# Recognition of a Deinococcus CHRD domain-containing protein by a minibinder

The target is a CHRD domain-containing protein from Deinococcus, possibly a single domain of it, with this sequence: MMKRNVVLGVVAASVLSACTMMGQPRTLAFKHNPTPADPMAAGTAMVMTKADGMVTTTLTLTGLTPGKTYASHYHAFGPDSNTDPCASNGPVTVGFPPFTADASGRGTTSVTNEMAKIAGDLGAYINVHHGDALSVVPVCAPIKMTKG

Its site consists mainly of strands and loops, where prolines and other nonpolar residues lie beside accessible backbone groups. Every structure here is modelled, and every effect on binding is a computational judgment of the predicted interface rather than a measurement.

The starting minibinder has 93 residues: DDELDEESEKELEKYLKEFMRFMKERVKDEDKKEFKEFFKENGPGIIKLFRNEFKLFLKADNEDEFKEWFRAFQEVTLKEFKKFLEERRKKKQ

Computed backbone of the complex, before any changes:
């Protein structure tokens, strides 16, 4: 009976669609700021929203200075730009654990927090700073956050 | 460049004391010399990073998230000390 198979397929598809949407990672590229620091720095932020509303963000960076310690933060979209979160000078919301670039210039860090603490309605951005000089920001990832 | 007022400096010092207590509680007596060497080598950078983070979260009026970061900072620093110990053991071999 094809009708019974269609009903089972619809139920399975609905469950898979919900799980896929909740577990689907969102990958965002870091863009390089107009600075000579770490000129080859690049990478991604992988943002995974779980069913319970917790968000895990993992940064993977390359082209960093080997042995240098970095700091990274979410910032809320700030008042200094209407269009570019990375230029908006927003307040820090959530901090990543500091990390040190390995001998190949690679670095990674991860943080888990509530979506509401990460960003407001206007969005957010992620800065990667030199750990000893927060004004040195080689890369930034602008992030449009959907309020849950 | 924002300077901290006296009350904020006292709060920062309170966190620094808590950080040092966390580290000292987790360092074996046999590793005490290496712990002193680790902080001689890395201490100024660690303190500068910590101070900068405290200022940033203070400006954002977000102490709860600073405390979350602080817990992660403690664990990361302990991990870096363990790496320092392993590097010292390799050089002595």
């Amino acid at each position: 009976m094809m009708k019974r198979n269609v009903v089972l397929g619809v139920v399975a598809a609905s469950v898979l669609s919900a799980c896929t949407m909740m577990g689907q990672p969102r990958t965002l590229a870091f863009k390089h700021n107009p600075t000579p620091a770490d000129p080859m720095a690049a990478g991604t932020a992988m943002v995974m929203t779980k069913a319970d509303g917790m968000v895990t963000t993992t940064l993977t960076l390359t082209g960093l200075t080997p042995g240098k310690t970095y700091a990274s933060h979410y910032h809320a979209f700030g008042p200094d730009s209407n269009t570019d979160p990375c230029a908006s000078n927003g307040p820090v919301t959530v901090g990543f654990p500091p990390f040190t670039a390995d001998a190949s210039g690679r670095g990674t860090t991860s943080v888990t927090n509530e979506m509401a603490k990460i960003a407001g309605d206007l969005g957010a951005y992620i800065n990667v700073h030199h750990g000893d000089a927060l004004s040195v920001v080689p890369v930034c990832a602008p992030i449009k956050m959907t309020k849950g | 460049d924002d300077e901290l007022d006296e009350e904020s400096e006292k709060e920062l010092e309170k966190y620094l004391k808590e950080f040092m207590r966390f580290m000292k509680e987790r360092v074996k007596d046999e590793d005490k010399k290496e712990f002193k060497e680790f902080f001689k080598e890395n201490g100024p950078g660690i303190i500068k990073l910590f101070r900068n983070e405290f200022k940033l979260f203070l400006k954002a009026d977000n102490e709860d998230e600073f405390k979350e970061w602080f817990r992660a900072f403690q664990e990361v620093t302990l991990k870096e000390f363990k790496k320092f110990l392993e590097e010292r053991r390799k050089k002595k071999q």

On binder helix 2, K48, L49 and N52 meet the target loop spanning G131 to L134, E53 hydrogen-bonds to target H73, and L56, F57 and A60 cover target H73, V92 and L134. The following binder loop uses N62 to hydrogen-bond to the backbone of target T93. On helix 3, E65 engages target N113 and K117, while W69, A72 and F73 lie along target G95 to P98. Each round mutates the incumbent, the best design so far.

Round 1. The mutation is A60S, in helix 2, where the alanine rests against target V92. Predicted binding worsens, and the incumbent stays. The serine contacts target P91 and V92 and hydrogen-bonds to the V92 backbone. Binder N62 also bonds to that backbone, and binder F57 reaches target H73. These gains do not explain the decline, although removing water from a hydroxyl may cost as much as its new bond repays, or more.

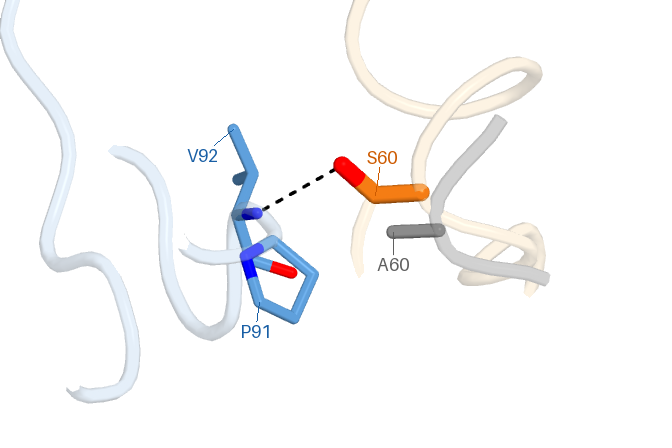
A60S beside target P91 and V92, with the old side chain gray, the new one orange and target residues blue. Here and below, any dashes link polar atoms that lie close in one sampled model; the description keeps to bonds found in a majority of the models.

Round 2. A60S is combined with A72S and V76L in helix 3. Beforehand, binder A60 contacts target V92, A72 lies against target P97, and V76 grazes target P97 and P98. This binder is predicted to be a far weaker hit than the incumbent and is dropped. It cannot be placed reliably on the target, and this round alone cannot apportion the loss.

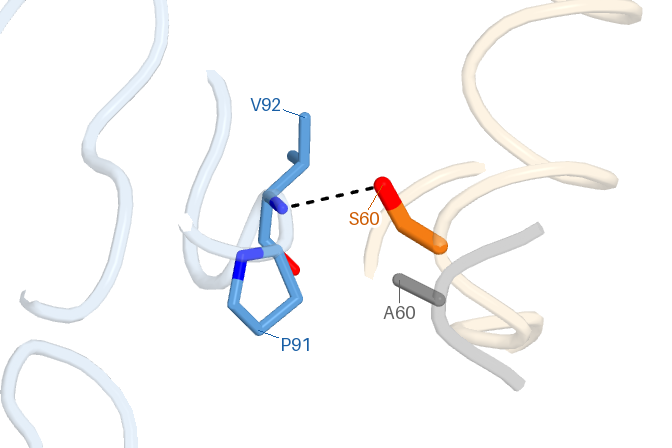
The A60S mutation of round 2, with target P91 and V92.

Round 3. V76L now comes alone, enlarging the valine that skims target P97 and P98. The computed verdict is that binding deteriorates sharply, so valine stays. No dependable binding geometry emerges. Leucine may be hard to accommodate by the prolines in this design, and it could suffice to explain round 2.

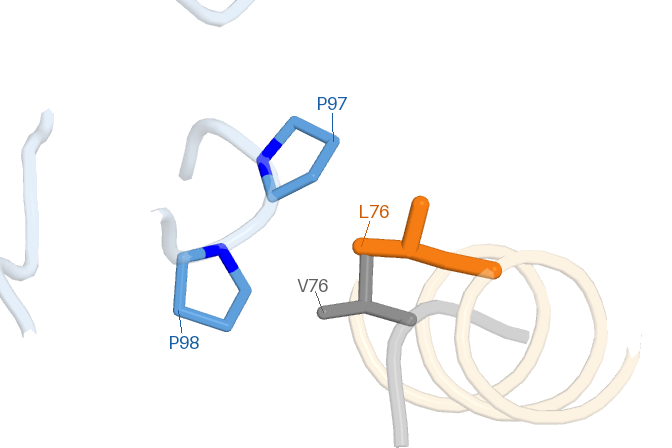
V76L next to target P97 and P98.

Round 4. V76D replaces the same lightly touching valine, and E80P replaces a helix 3 glutamate with no lasting target contact. Introducing the pair greatly decreases predicted affinity, and neither is kept. The arrangement of the complex becomes uncertain. A charge beside nonpolar rings and a proline interrupting the helix's hydrogen bonds are both plausible causes.

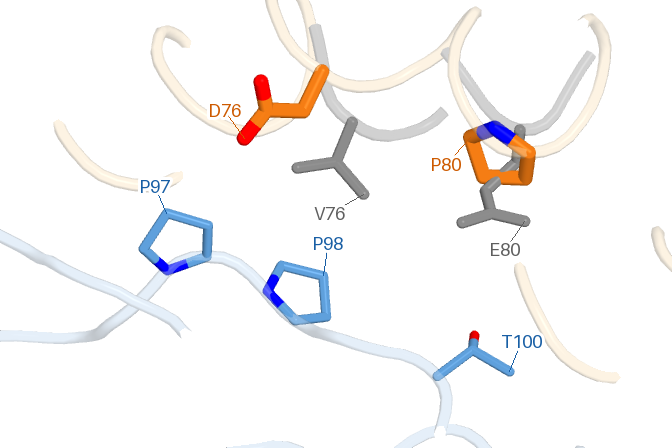
V76D and E80P with target P97, P98 and T100.

Round 5. D2L alters a loop residue near the binder's amino terminus that has no persistent partner on the target. The variant is predicted to perform on par with the incumbent and is not adopted. Leucine finds no partner either, which probably explains the indifference.

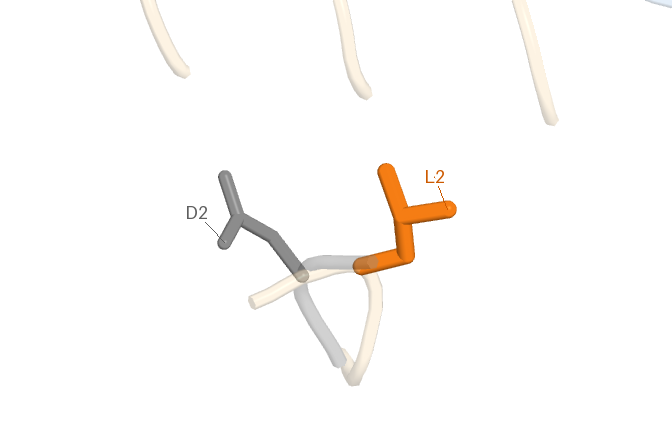
D2L, with no target residue near enough to draw.

Round 6. A72S, E75K and E80N arrive together in helix 3. The alanine contacts target P97, while neither glutamate consistently touches the target. Predicted binding improves, and the variant becomes the incumbent. Serine keeps the P97 contact, and binder K75 and N80 form no stable ones, so the contacts leave the gain unexplained. Reduced negative charge may help, but no single mutation can take credit.

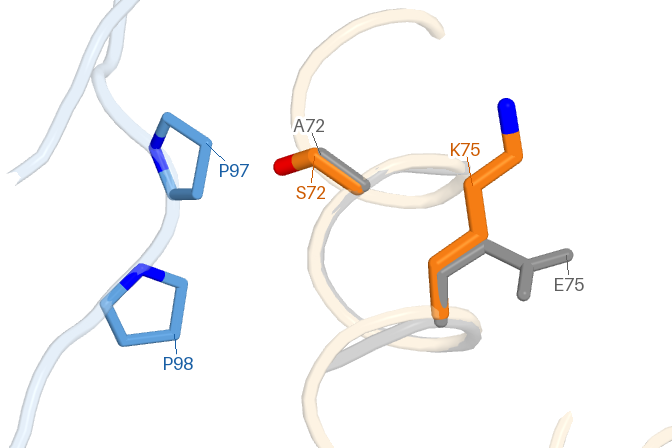
A72S and E75K with target P97 and P98.

Round 7. F57Y adds a hydroxyl to the helix 2 ring that leans on target V92. The resulting binder is a much weaker predicted hit, and phenylalanine is retained. Tyrosine contacts target H73 and V92 and hydrogen-bonds to the backbone of target G95. The new bond may fail to repay burial of a polar group in a place suited to a plain ring.

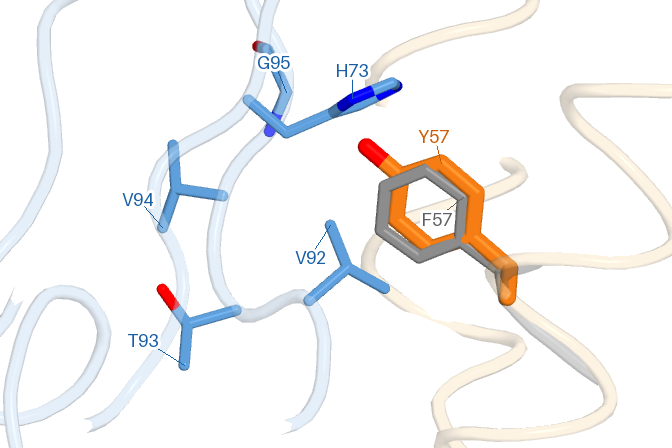
F57Y among target H73, V92, T93, V94 and G95.

Round 8. A60S is tried on the present incumbent, whose alanine only brushes target P91 and V92. The upshot is that computed binding holds steady, and alanine stays. Serine again settles against both residues, and it and binder N62 hydrogen-bond to the target V92 backbone. As in round 1, the extra bonds bring no advantage, perhaps because they merely replace bonds to water.

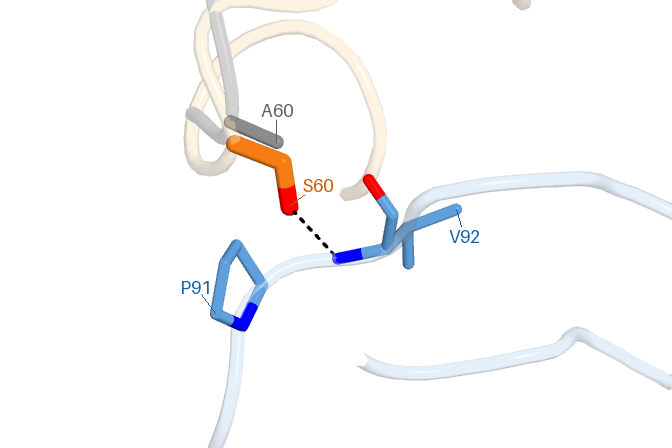
The A60S mutation of round 8, beside target P91 and V92.

Round 9. L56F and F57L exchange neighbouring side chains in helix 2. Binder L56 touches target H73, V92 and L134, and F57 shares the V92 contact. The variant is predicted to perform far worse than the incumbent and is discarded. No trustworthy placement is found. Since composition is unchanged, this patch appears to require particular shapes as well as hydrophobicity.

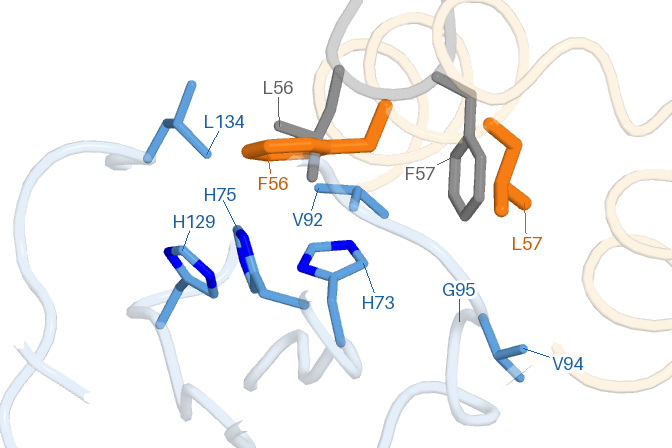
L56F and F57L with target residues including H73, V92 and L134.

Round 10. E63M replaces a glutamate at the start of helix 3 that makes no sustained target contact. Modelled binding improves, and this variant takes over as incumbent. Methionine also stays clear of the target, but adjacent binder N62 gains a hydrogen bond to the target V92 backbone. That bond accompanies A60S without benefit, so the gain may instead reflect lost charge or a steadier local conformation.

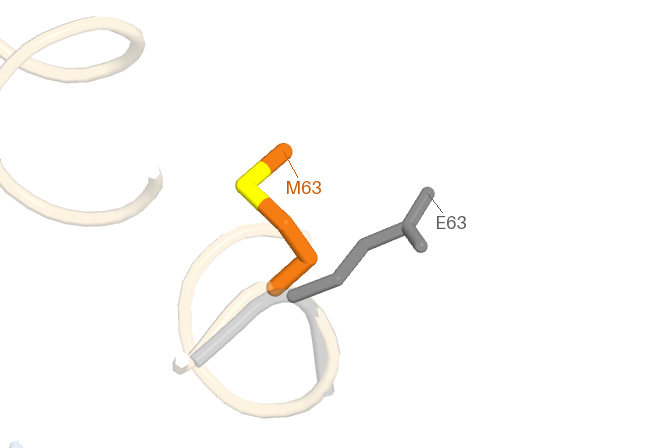
E63M, with no target residue close enough to show.

Round 11. E53D shortens the helix 2 glutamate that lies against and hydrogen-bonds to target H73, while F73K replaces a helix 3 ring in slight contact with target P98. Together they markedly decrease predicted affinity and are rejected. The binder's position can no longer be assigned with confidence. Aspartate may fall short of the histidine, or lysine may disrupt nonpolar packing.

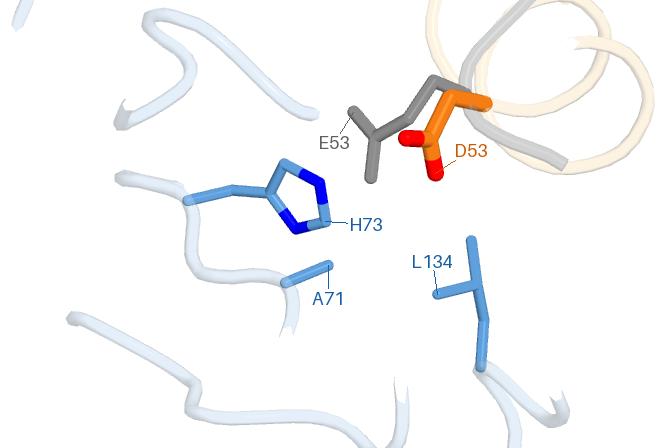
E53D laid onto the earlier design's pose, with target A71, H73 and L134.

Round 12. L56S and A60R change helix 2, where the leucine spans target H73, V92 and L134 and the alanine now meets target P91. This binder is computed to be a far weaker hit, and the incumbent stands. No reliable complex results. Serine probably gives up nonpolar coverage, and arginine may crowd the target loop, but their effects are not separated.

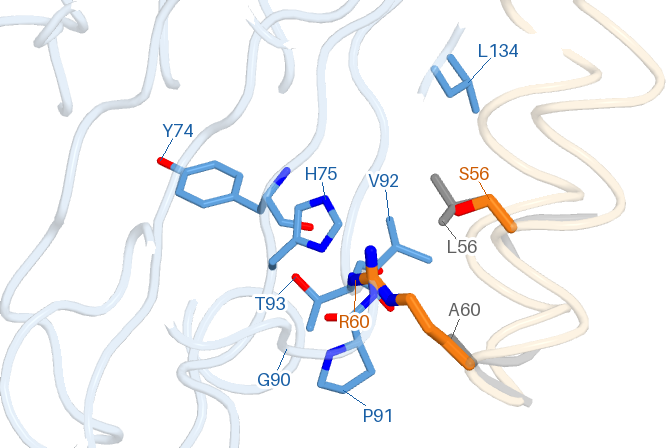
L56S and A60R laid onto the earlier design's pose, with target residues including P91, V92 and L134.

Round 13. E68K and V76L modify helix 3. The glutamate has no regular target contact, and the valine now sits against target P98. The prediction is that binding improves, and both mutations enter the incumbent. Binder L76 covers target P98 and F99, K68 grazes target N113, and N80 gains a hydrogen bond to target T100. In exchange, binder L49 leaves target P98, and binder W69 loses its contact with target G95 and its bond to the F96 backbone. The grip seems to shift toward the far end of helix 3. The contrast with round 3 suggests that leucine's value depends on K68, the mutations adopted since, or both.

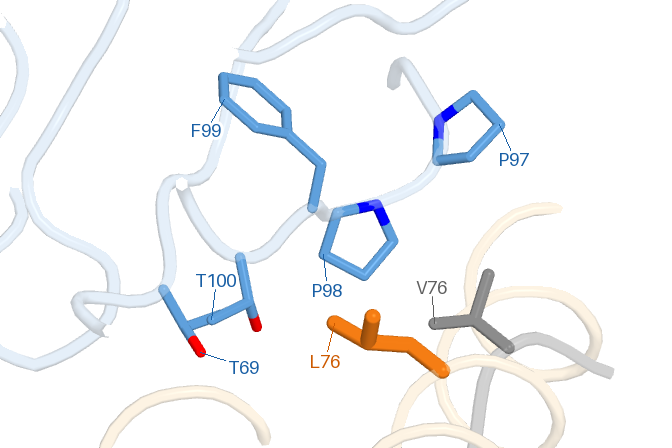
V76L with target T69, P97, P98, F99 and T100.

Round 14. N80E restores the original glutamate in place of the asparagine that hydrogen-bonds to target T100. The variant is expected to perform far worse than the incumbent and is not kept. Glutamate only skims T100, and binder L76 loses target F99, although binder L49 regains target P98. The asparagine may therefore anchor this end of the helix.

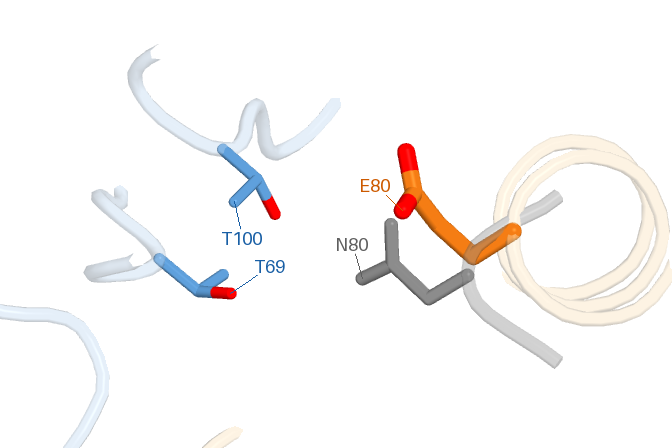
N80E near target T69 and T100.

Round 15. N80D exchanges the same asparagine, the partner of target T100, for an acid of nearly identical size. Predicted binding worsens greatly, and asparagine remains. Aspartate holds no steady contact with the target. Because acids of both lengths fare poorly, negative charge or loss of the amide's hydrogen-bond donor is a likelier cause than size.

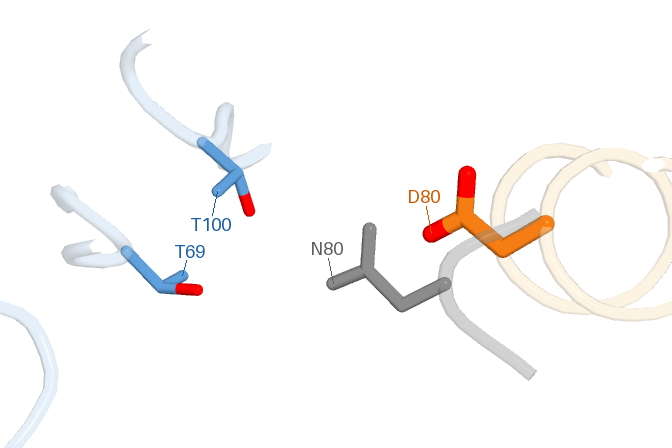
N80D near target T69 and T100.

The best design is that of round 13, which carries E63M, E68K, A72S, E75K, V76L and E80N and is predicted to bind far better than the start: DDELDEESEKELEKYLKEFMRFMKERVKDEDKKEFKEFFKENGPGIIKLFRNEFKLFLKADNMDEFKKWFRSFQKLTLKNFKKFLEERRKKKQ

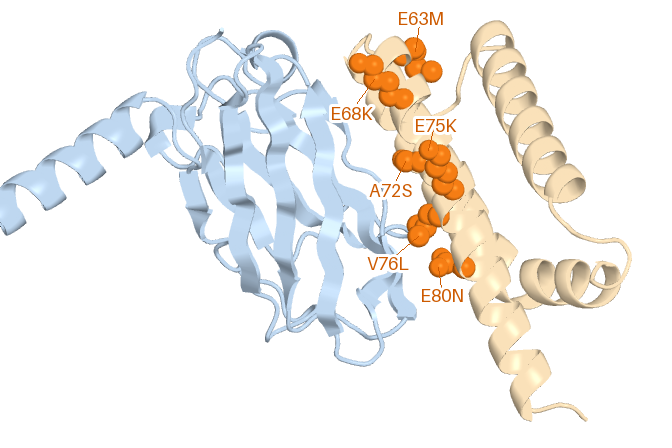
The final complex, with the target pale blue, the binder pale orange and side chains that differ from the start as orange spheres.

The predictions favor a binder with a closely fitted nonpolar centre and polar anchors around it. On helix 2, they favor leucine at 56 and phenylalanine at 57 over the patch formed by target H73, V92 and L134, glutamate at 53 reaching H73, and a small alanine at 60. Binder N62 bonds to the backbone of target V92 and T93, and binder E65 pairs with target N113 and K117, though neither is tested by mutation. Along helix 3, W69 (also untested), a small residue at 72 and L76 cover target P97 to F99, and a neutral amide at 80 meets target T100. Leucine at 76 is favored only in the company of the other adopted mutations, and methionine is preferred to glutamate at 63 despite making no steady contact.

The predictions disfavor tyrosine at binder position 57 and acids at 80, and show no gain from serine at 60. They also disfavor the combinations that reshape position 56, shorten 53 while charging 73, or put an acid at 76 with proline at 80. At this site, an added hydrogen bond is not by itself a sign of better predicted binding.